# Nanobody variants against a YwqK family antitoxin

A tryptophan offered its broad ring from a strand of the target, a bacterial YwqK family antitoxin or possibly one domain of it. The site lay mostly on strands, where hydrophobic side chains mixed with glutamines and charged residues.

Target sequence: MKKVLILIVALSMISCGNNSKEIDLSLLENRSGTFYEKGMDKPFTGKVTAQYPDGQKMLESYWKDGKQEGKQIQYYKDGKPKIEGIFKDGKANGLIKVYDEFGKIIVQEEWRDGVKVKK

Starting nanobody (VHH) sequence: EVQLVESGGGVVQPGGSLRLSCAASGFPFSIWASSWVRQAPGKGPEWVSWINPEGSITFYADSVKGRFTISRDNSKNTLYLQMNSLRPEDTALYYCARDYGFIPSGALRYSSQGTLVTVSS

Folding the sequences together gives this model.
Amino acid sequence: MKKVLILIVALSMISCGNNSKEIDLSLLENRSGTFYEKGMDKPFTGKVTAQYPDGQKMLESYWKDGKQEGKQIQYYKDGKPKIEGIFKDGKANGLIKVYDEFGKIIVQEEWRDGVKVKK
Amino acid sequence: EVQLVESGGGVVQPGGSLRLSCAASGFPFSIWASSWVRQAPGKGPEWVSWINPEGSITFYADSVKGRFTISRDNSKNTLYLQMNSLRPEDTALYYCARDYGFIPSGALRYSSQGTLVTVSS
Repeated sequence: MKKVLILIVALSMISCGNNSKEIDLSLLENRSGTFYEKGMDKPFTGKVTAQYPDGQKMLESYWKDGKQEGKQIQYYKDGKPKIEGIFKDGKANGLIKVYDEFGKIIVQEEWRDGVKVKK
Repeated sequence: EVQLVESGGGVVQPGGSLRLSCAASGFPFSIWASSWVRQAPGKGPEWVSWINPEGSITFYADSVKGRFTISRDNSKNTLYLQMNSLRPEDTALYYCARDYGFIPSGALRYSSQGTLVTVSS
């Protein structure tokens, strides 16, 4: 029992970890609304990042089968959040927050299947 | 009130050029990414191009890459689309949209009007 549970957990962890890839935004390309890593034949699944010219993180985005999936976040140069959102199948599906450069939330909206559901 | 107002559409011959403008008001334009989306007769919306808030990163649909150039002027709260080497298949109603995502699949359209581009010989 315990050995079988350990194997199942390890397979799940390997599957989740093995299926993720991290690429720079410059390597991501749009093919008819589905995104691919340049030179690859399968829609991209994994993490996409970009940096400011000084090397500071500009954005992190998560992708599944060529569509945005999960948390999407952009940063100011000082590392503070600029925009955060939750996506599913390439559409906003959850809370979106927009911050000014002093950290104040200036927009907070809930979205479902790409449509704003709160004012 | 969030407003995005498109202009600059018209009738042009194949191979011609047009420059679309999108005037933004009612929100802090400079902190949002922006997109152009088009809808051809009888088809669903098609994403065309995307630009980050600073104007330093752009993406294009394969069908327009090399022919169209997206740009923005944050001091004028205006988004632009320079369309060169136009083809009949570029005929569509063009919309600008603000965008929450880093990539354009989640573009948000606020204008109901758009600007019509007709490419016909």

Every structure and effect on binding here was a prediction, presumably a reasonable guess, and none was measured. A script chose the changes, applying each set to the running best. Numbering is sequential along each chain and follows no antibody scheme.

## The CDR3 tip and the CDR2 flank

The first design changed binder Ile31 to Thr, Phe102 to Thr and Ile103 to Val. Ile31 had touched target Val98, Phe102 had covered target Leu59 through Ser61 and Gln72 through Gln74, and Ile103 had met target Leu28, Phe35 and Trp63. Under these changes, predicted affinity held about steady, and the start remained the running best. Thr31 met target Lys82, Thr102 hydrogen-bonded to target Ser61, and Val103 lost target Leu28. Gains and losses may have cancelled.

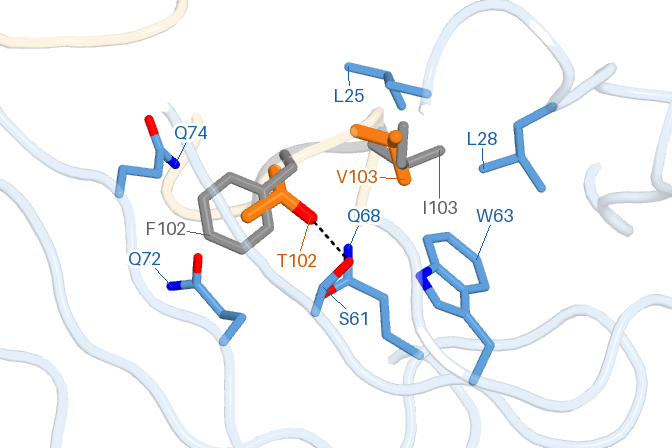
Phe102 to Thr and Ile103 to Val, with old side chains gray, new ones orange, and target residues including Leu28, Ser61 and Trp63 blue. These views use one predicted model apiece and draw its polar contacts as dashes; the text counts only contacts that most of the models share.

The next design changed binder Ile57 to Phe and Phe102 to Ser. Ile57 had rested on target Leu25 and Met58, and Phe102 across the target strands carrying Leu59 and Gln72. The pair boosted predicted binding greatly, making this the running best. Phe57 extended its reach to target Ser26 and Ala50, Ser102 hydrogen-bonded to target Gln72, and binder Glu54 gained a hydrogen bond to target Tyr52. A ring plausibly suited the hydrophobic patch and a small polar residue the glutamines, but neither change was tested alone.

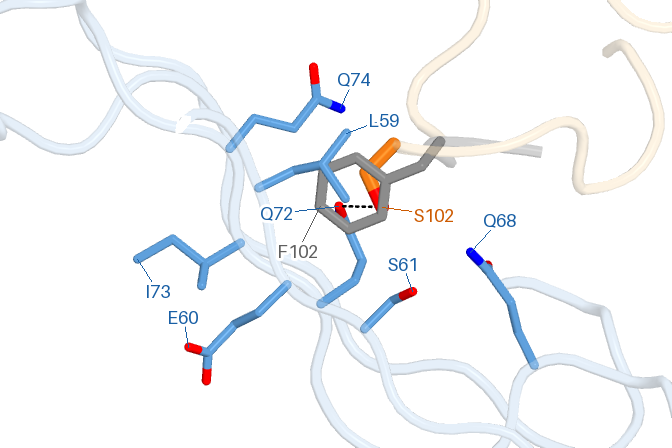
Phe102 to Ser beside target Leu59, Ser61, Gln72 and Gln74.

Binder Asn52 to Gly came with Leu108 to Ile. The old residues had only grazed target Met58 and Trp111, respectively. Here the changes lowered predicted binding and were dropped. Neither new residue held a stable contact, binder Glu54 lost its hydrogen bond to target Tyr52, and binder Asp62 left target Arg31. The original residues may have helped position their neighbors.

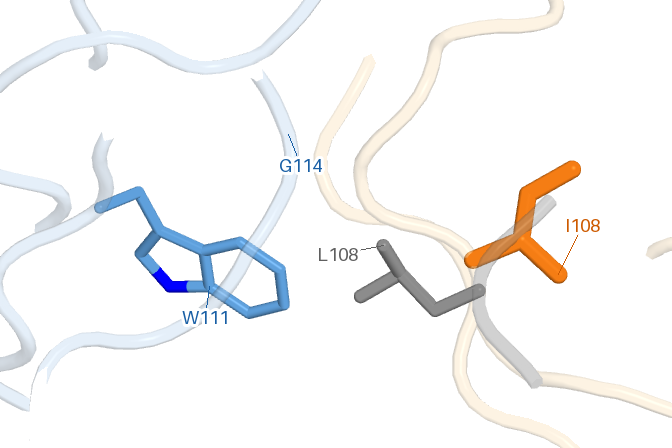
Leu108 to Ile near target Trp111 and Gly114.

Binder Glu54 to Met replaced a CDR2 residue that had formed a salt bridge with target Lys82 and had both touched and hydrogen-bonded to target Tyr52. This change was predicted to disfavor binding strongly and was discarded. The nanobody could no longer be placed reliably on the target. Methionine has similar reach but no charge, so the missing carboxylate was the likely cause.

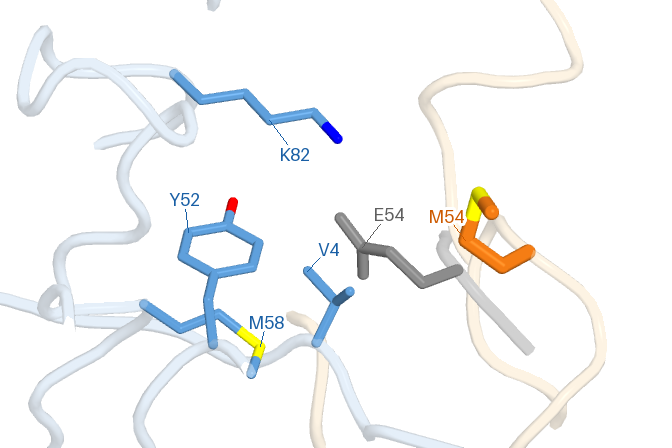
Glu54 to Met with target Tyr52, Met58 and Lys82.

## CDR1 and CDR3 across the strands

Another design changed binder Ile31 to Asn and Leu108 to Ile. Ile31 had leaned on target Tyr76 and Lys82, while Leu108 had brushed target Trp111. Under these changes, the modelled interface became much weaker, and the running best stood. Asn31 only skimmed its two partners, and Ile108 stayed marginal. Lost hydrophobic packing at position 31 may have contributed, although Ile108 had already appeared in a weaker design.

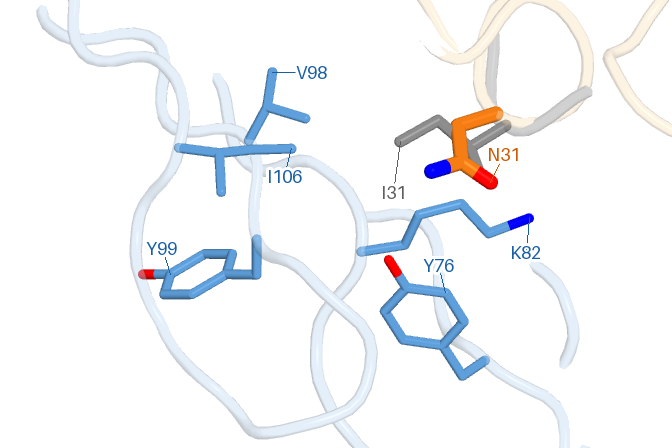
Ile31 to Asn near target Tyr76, Lys82 and Val98.

Binder Ser102 to Thr added a methyl group to a residue that had touched target Leu59 and Gln74 and hydrogen-bonded to target Gln72. Under this change, computed affinity stayed about level, and Ser102 was retained. Thr102 kept the backbone hydrogen bond to target Gln72, while its side chain bonded to target Ser61 instead. One polar contact apparently stood in for another.

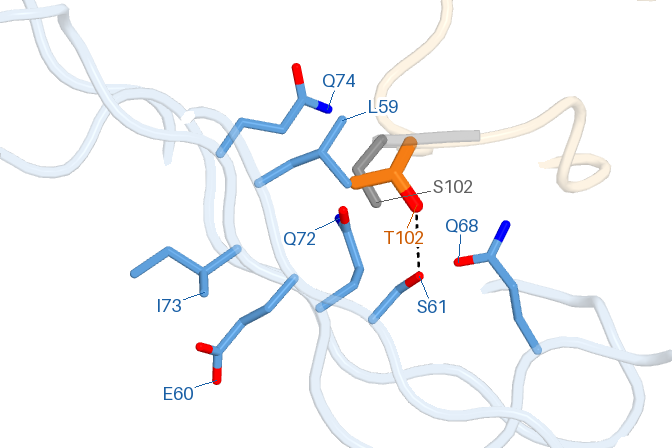
Ser102 to Thr among target Leu59, Ser61, Gln72 and Gln74.

Binder Tyr100 to Met altered a well-connected CDR3 residue. Tyr100 had lain against target Ile96, Val98, Val107 and Trp111, hydrogen-bonded to target Glu109, and made backbone hydrogen bonds to target Gln72 and Gln74. What the change did, basically, was reduce predicted binding sharply, so tyrosine stayed. Met100 kept only target Ile96. A flexible thioether probably could replace neither the ring's broad face nor its hydroxyl.

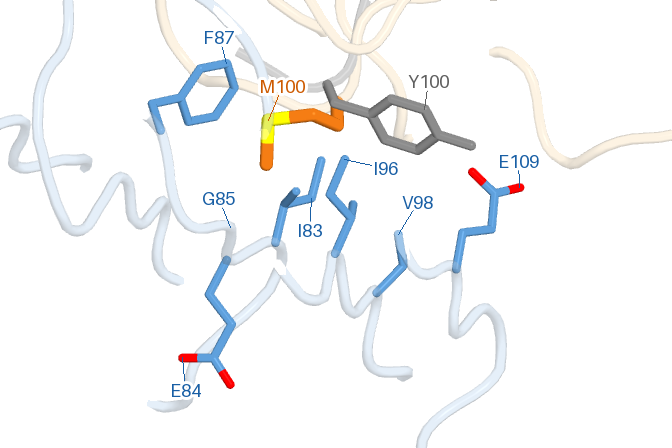
Tyr100 to Met with target Phe87, Ile96, Val98 and Glu109.

Binder Pro53 to Met was paired with Ser102 to Val. Pro53 had lightly touched target Gln74 and Lys82, and Ser102 had hydrogen-bonded to target Gln72. Here the changes lowered expected binding greatly and were not kept. Met53 settled against both of proline's partners, but Val102 made no hydrogen bonds to the target, and binder Phe59 left target Leu25 and Leu28. Because similarly shaped threonine had been tolerated at 102, the lost hydroxyl or the lost rigidity of proline seemed likelier causes than valine's size.

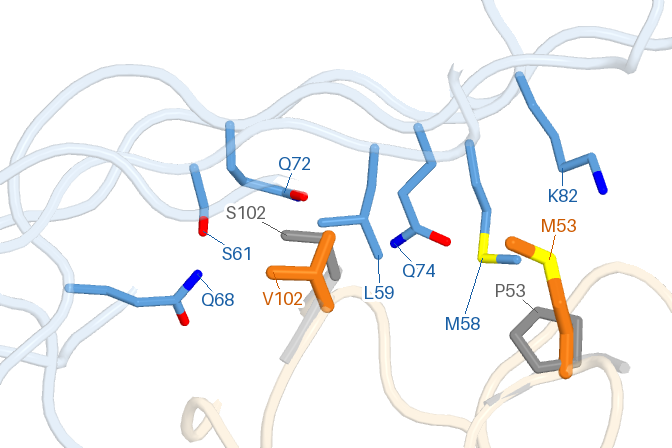
Ser102 to Val and Pro53 to Met near target Leu59, Gln72, Gln74 and Lys82.

One design combined binder Ile31 to Tyr, Tyr100 to Phe and Leu108 to Ile. Ile31 had touched target Tyr76 and Lys82, Tyr100 had linked the target's Ile96 patch to its Glu109, and Leu108 had grazed target Trp111. Together these changes strongly disfavored binding in the prediction, and none was carried forward. Tyr31 reached target Val98, Asp100 and Ile106 and hydrogen-bonded to target Glu101, while Ile108 closed on target Trp111. Phe100, however, shifted toward target Phe87 and Ala92 and lost the tyrosine's hydrogen bonds, which may have outweighed the added contacts.

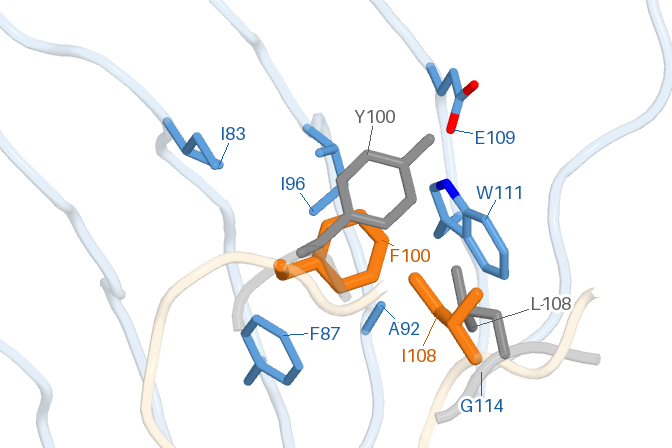
Tyr100 to Phe and Leu108 to Ile with target Phe87, Ile96, Glu109 and Trp111.

## The helix-side patch and the middle of CDR3

Binder Phe57 to Leu, Gly101 to Tyr and Ser102 to Phe came together. Phe57 had covered the target's helical Leu25 and Ser26 along with its Ala50 and Met58. Gly101 and Ser102 had made backbone hydrogen bonds to target Gln74 and Gln72, respectively. Under these changes, the predicted interface became far weaker, and the running best was unchanged. No dependable bound arrangement emerged. Adjacent rings may have crowded the loop away from the glutamines, though the loss could not be assigned to one change.

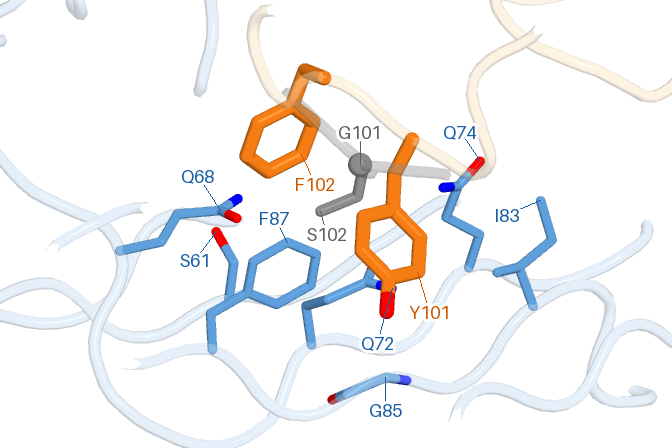
Ser102 to Phe and Gly101 to Tyr, laid onto the earlier design's pose, near target Gln72, Gln74 and Phe87.

The following design changed binder Phe57 to Trp and Tyr100 to Phe. Phe57 had spanned the patch from target Leu25 to Ala50, and Tyr100 had hydrogen-bonded to target Glu109. Under this pair, predicted affinity fell steeply, and both were dropped. Trp57 lost target Ala50, Phe100 again lacked the tyrosine's hydrogen bonds, and binder Ser102 lost its backbone bond to target Gln72 while gaining a bond to target Gln68. This suggested that the tyrosine hydroxyl helped seat the loop, although Phe100 was never tested alone.

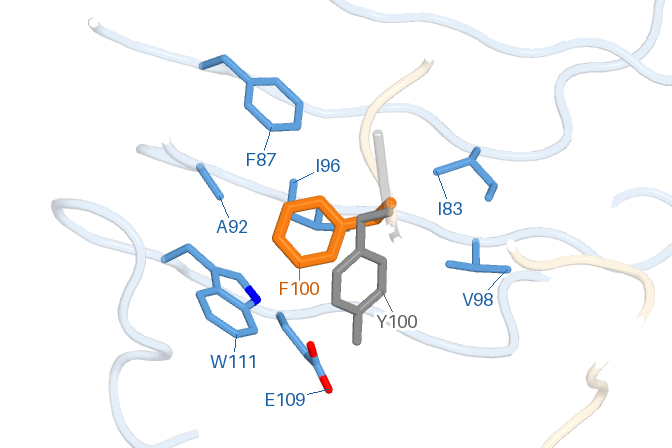
Tyr100 to Phe beside target Ala92, Ile96, Glu109 and Trp111.

## The base and tip of CDR3

Binder Arg109 to Asp reversed the charge of a residue that had made no lasting contact with the target. The change boosted predicted binding greatly and gave a new running best. Asp109 formed a salt bridge with Lys116, on a target loop, and binder Trp32 gained target Ile106. Binder Arg98 also ended up near that lysine, so the acid probably both attracted the target and eased a cluster of positive charges.

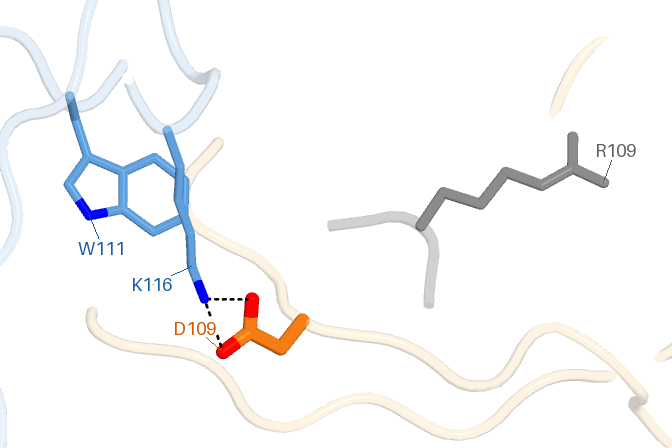
Arg109 to Asp near target Trp111 and Lys116, with the old binder laid onto the new pose.

Next came binder Ser102 to Gly, Ile103 to Thr and Ser105 to Lys. Ser102 had bonded to target Gln72, Ile103 had touched target Leu25, Phe35 and Trp63, and Ser105 had rested on target Phe87. Here the changes raised predicted binding, and all three entered the running best. Gly102 kept the backbone bond to target Gln72, Thr103 stayed on target Trp63 and hydrogen-bonded to target Gln68, and Lys105 merely brushed target Gly33 and Gly90. Binder Gly106 gained a backbone-to-backbone bond with target Ala92, while binder Gly101 lost its bond to target Gln74. The loop seemed to have resettled as a whole, with no single change clearly responsible.

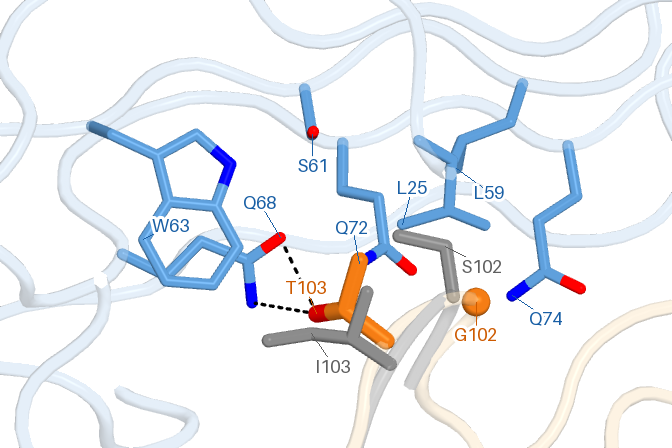
Ile103 to Thr and Ser102 to Gly with target Trp63, Gln68 and Gln72.

A further design changed binder Ile31 to Gly, Gly102 to Ala and Ala107 to Met. These had contacted target Lys82, Gln72 and Trp111, respectively. The combination was computed to disfavor binding heavily and was set aside. Its placement on the target was too uncertain for contacts to explain the result. Larger residues had fitted at 102 in earlier versions of the loop, so alanine could not simply be blamed.

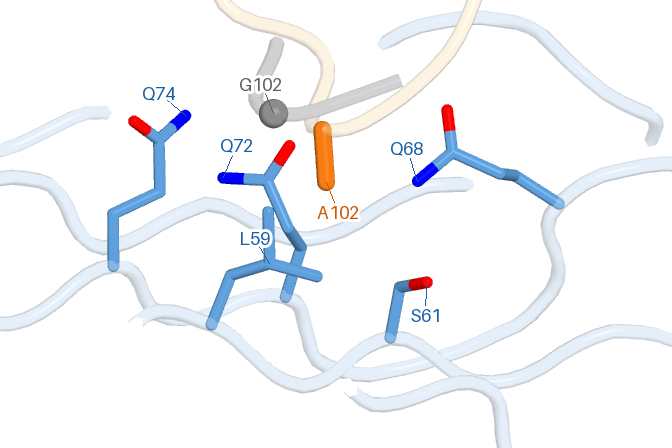
Gly102 to Ala near target Leu59, Ser61 and Gln72.

Binder Pro104 to Tyr accompanied Gly106 to Val. Pro104 had sat against target Phe35, and Gly106 had bonded to the backbone of target Ala92. Under these changes, the modelled interface weakened greatly, and neither was kept. Tyr104 only skimmed target Gly33, Phe35 and Gln68, while Val106 touched target Phe87 but lost the backbone bond. Proline and glycine have unusual backbone preferences, so replacing them may have distorted the loop.

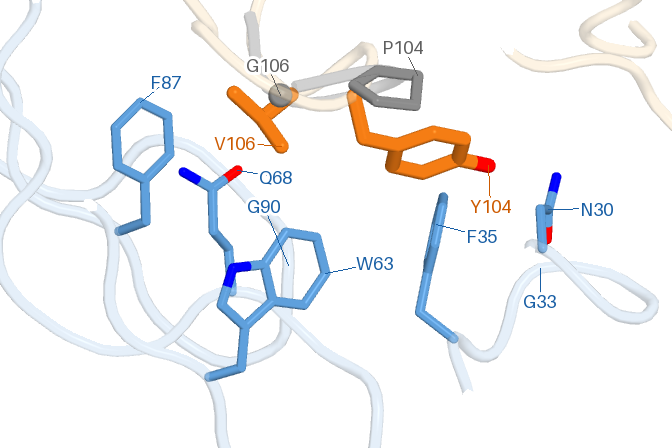
Gly106 to Val and Pro104 to Tyr among target Gly33, Phe35, Gln68 and Phe87.

## CDR2 and the target's glutamines

Binder Phe57 to Tyr was combined with Gly102 to Lys. Phe57 had lain on target Leu25, Ser26, Ala50 and Met58, and the Gly102 backbone had bonded to target Gln72. Under this pair, expected affinity dropped sharply, leaving the running best in place. No trustworthy complex was predicted. A hydroxyl in a largely hydrophobic patch, or a long charged chain close against the strands, could each have been costly.

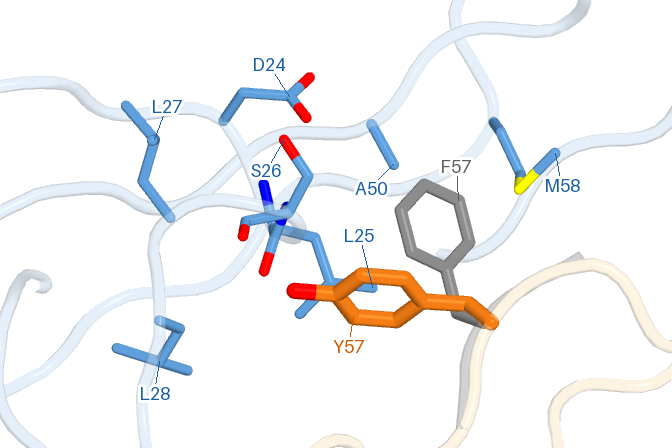
Phe57 to Tyr, laid onto the earlier design's pose, beside target Leu25, Ser26, Ala50 and Met58.

Binder Glu54 to Ile came with Gly101 to Thr. Glu54 had engaged target Tyr52, Met58 and Lys82, whereas Gly101 had only grazed target Gln72, Gln74 and Phe87. The changes greatly reduced predicted binding and were discarded. The binder's position again could not be established. This agreed with the earlier removal of the Glu54 carboxylate, although threonine may also have strained CDR3.

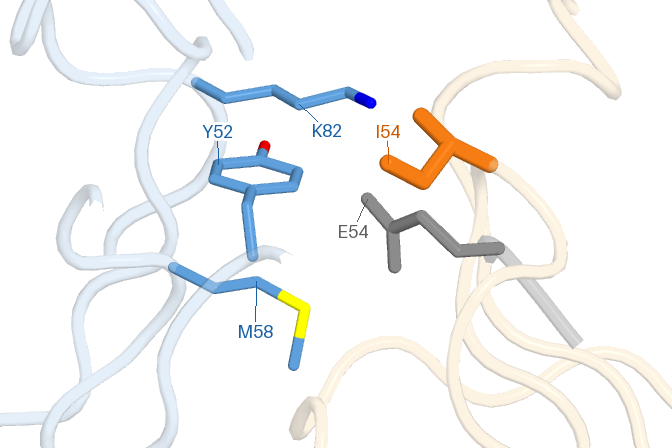
Glu54 to Ile with target Tyr52, Met58 and Lys82.

## The whole interface

The best design overall carried Ile57 to Phe, Phe102 to Gly, Ile103 to Thr, Ser105 to Lys and Arg109 to Asp. It ranked far above the start in predicted binding, and its interface was modelled with confidence.

Final sequence: EVQLVESGGGVVQPGGSLRLSCAASGFPFSIWASSWVRQAPGKGPEWVSWINPEGSFTFYADSVKGRFTISRDNSKNTLYLQMNSLRPEDTALYYCARDYGGTPKGALDYSSQGTLVTVSS

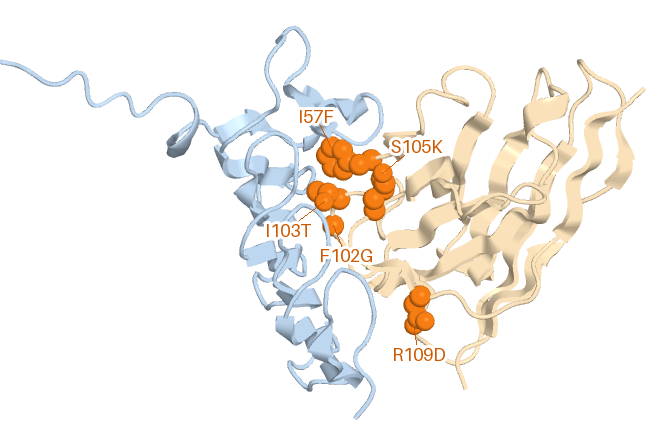
The whole final complex, with the target pale blue, the binder pale orange and side chains that differ from the start as orange spheres.

The predictions favored a binder with aromatic residues on two hydrophobic patches. Tyr100 covered target Ile96, Val98 and Trp111 while offering a hydroxyl to target Glu109, and Phe57 covered target Leu25, Ala50 and Met58. They also favored acids at binder positions 54 and 109, facing target Lys82 and Lys116. Single changes supported Glu54, Tyr100 and Asp109, whereas the other preferences rested on combined changes.

Across the target's glutamines, the predictions favored a compact CDR3 able to make hydrogen bonds, with glycine or a small hydroxyl-bearing residue at 102, threonine at 103, and Gly101, Pro104 and Gly106 retained. They disfavored hydrophobic replacements for binder Glu54 and designs lacking the ring or hydroxyl of Tyr100. Less certainly, they argued against putting bulky side chains in place of the binder's loop glycines and prolines.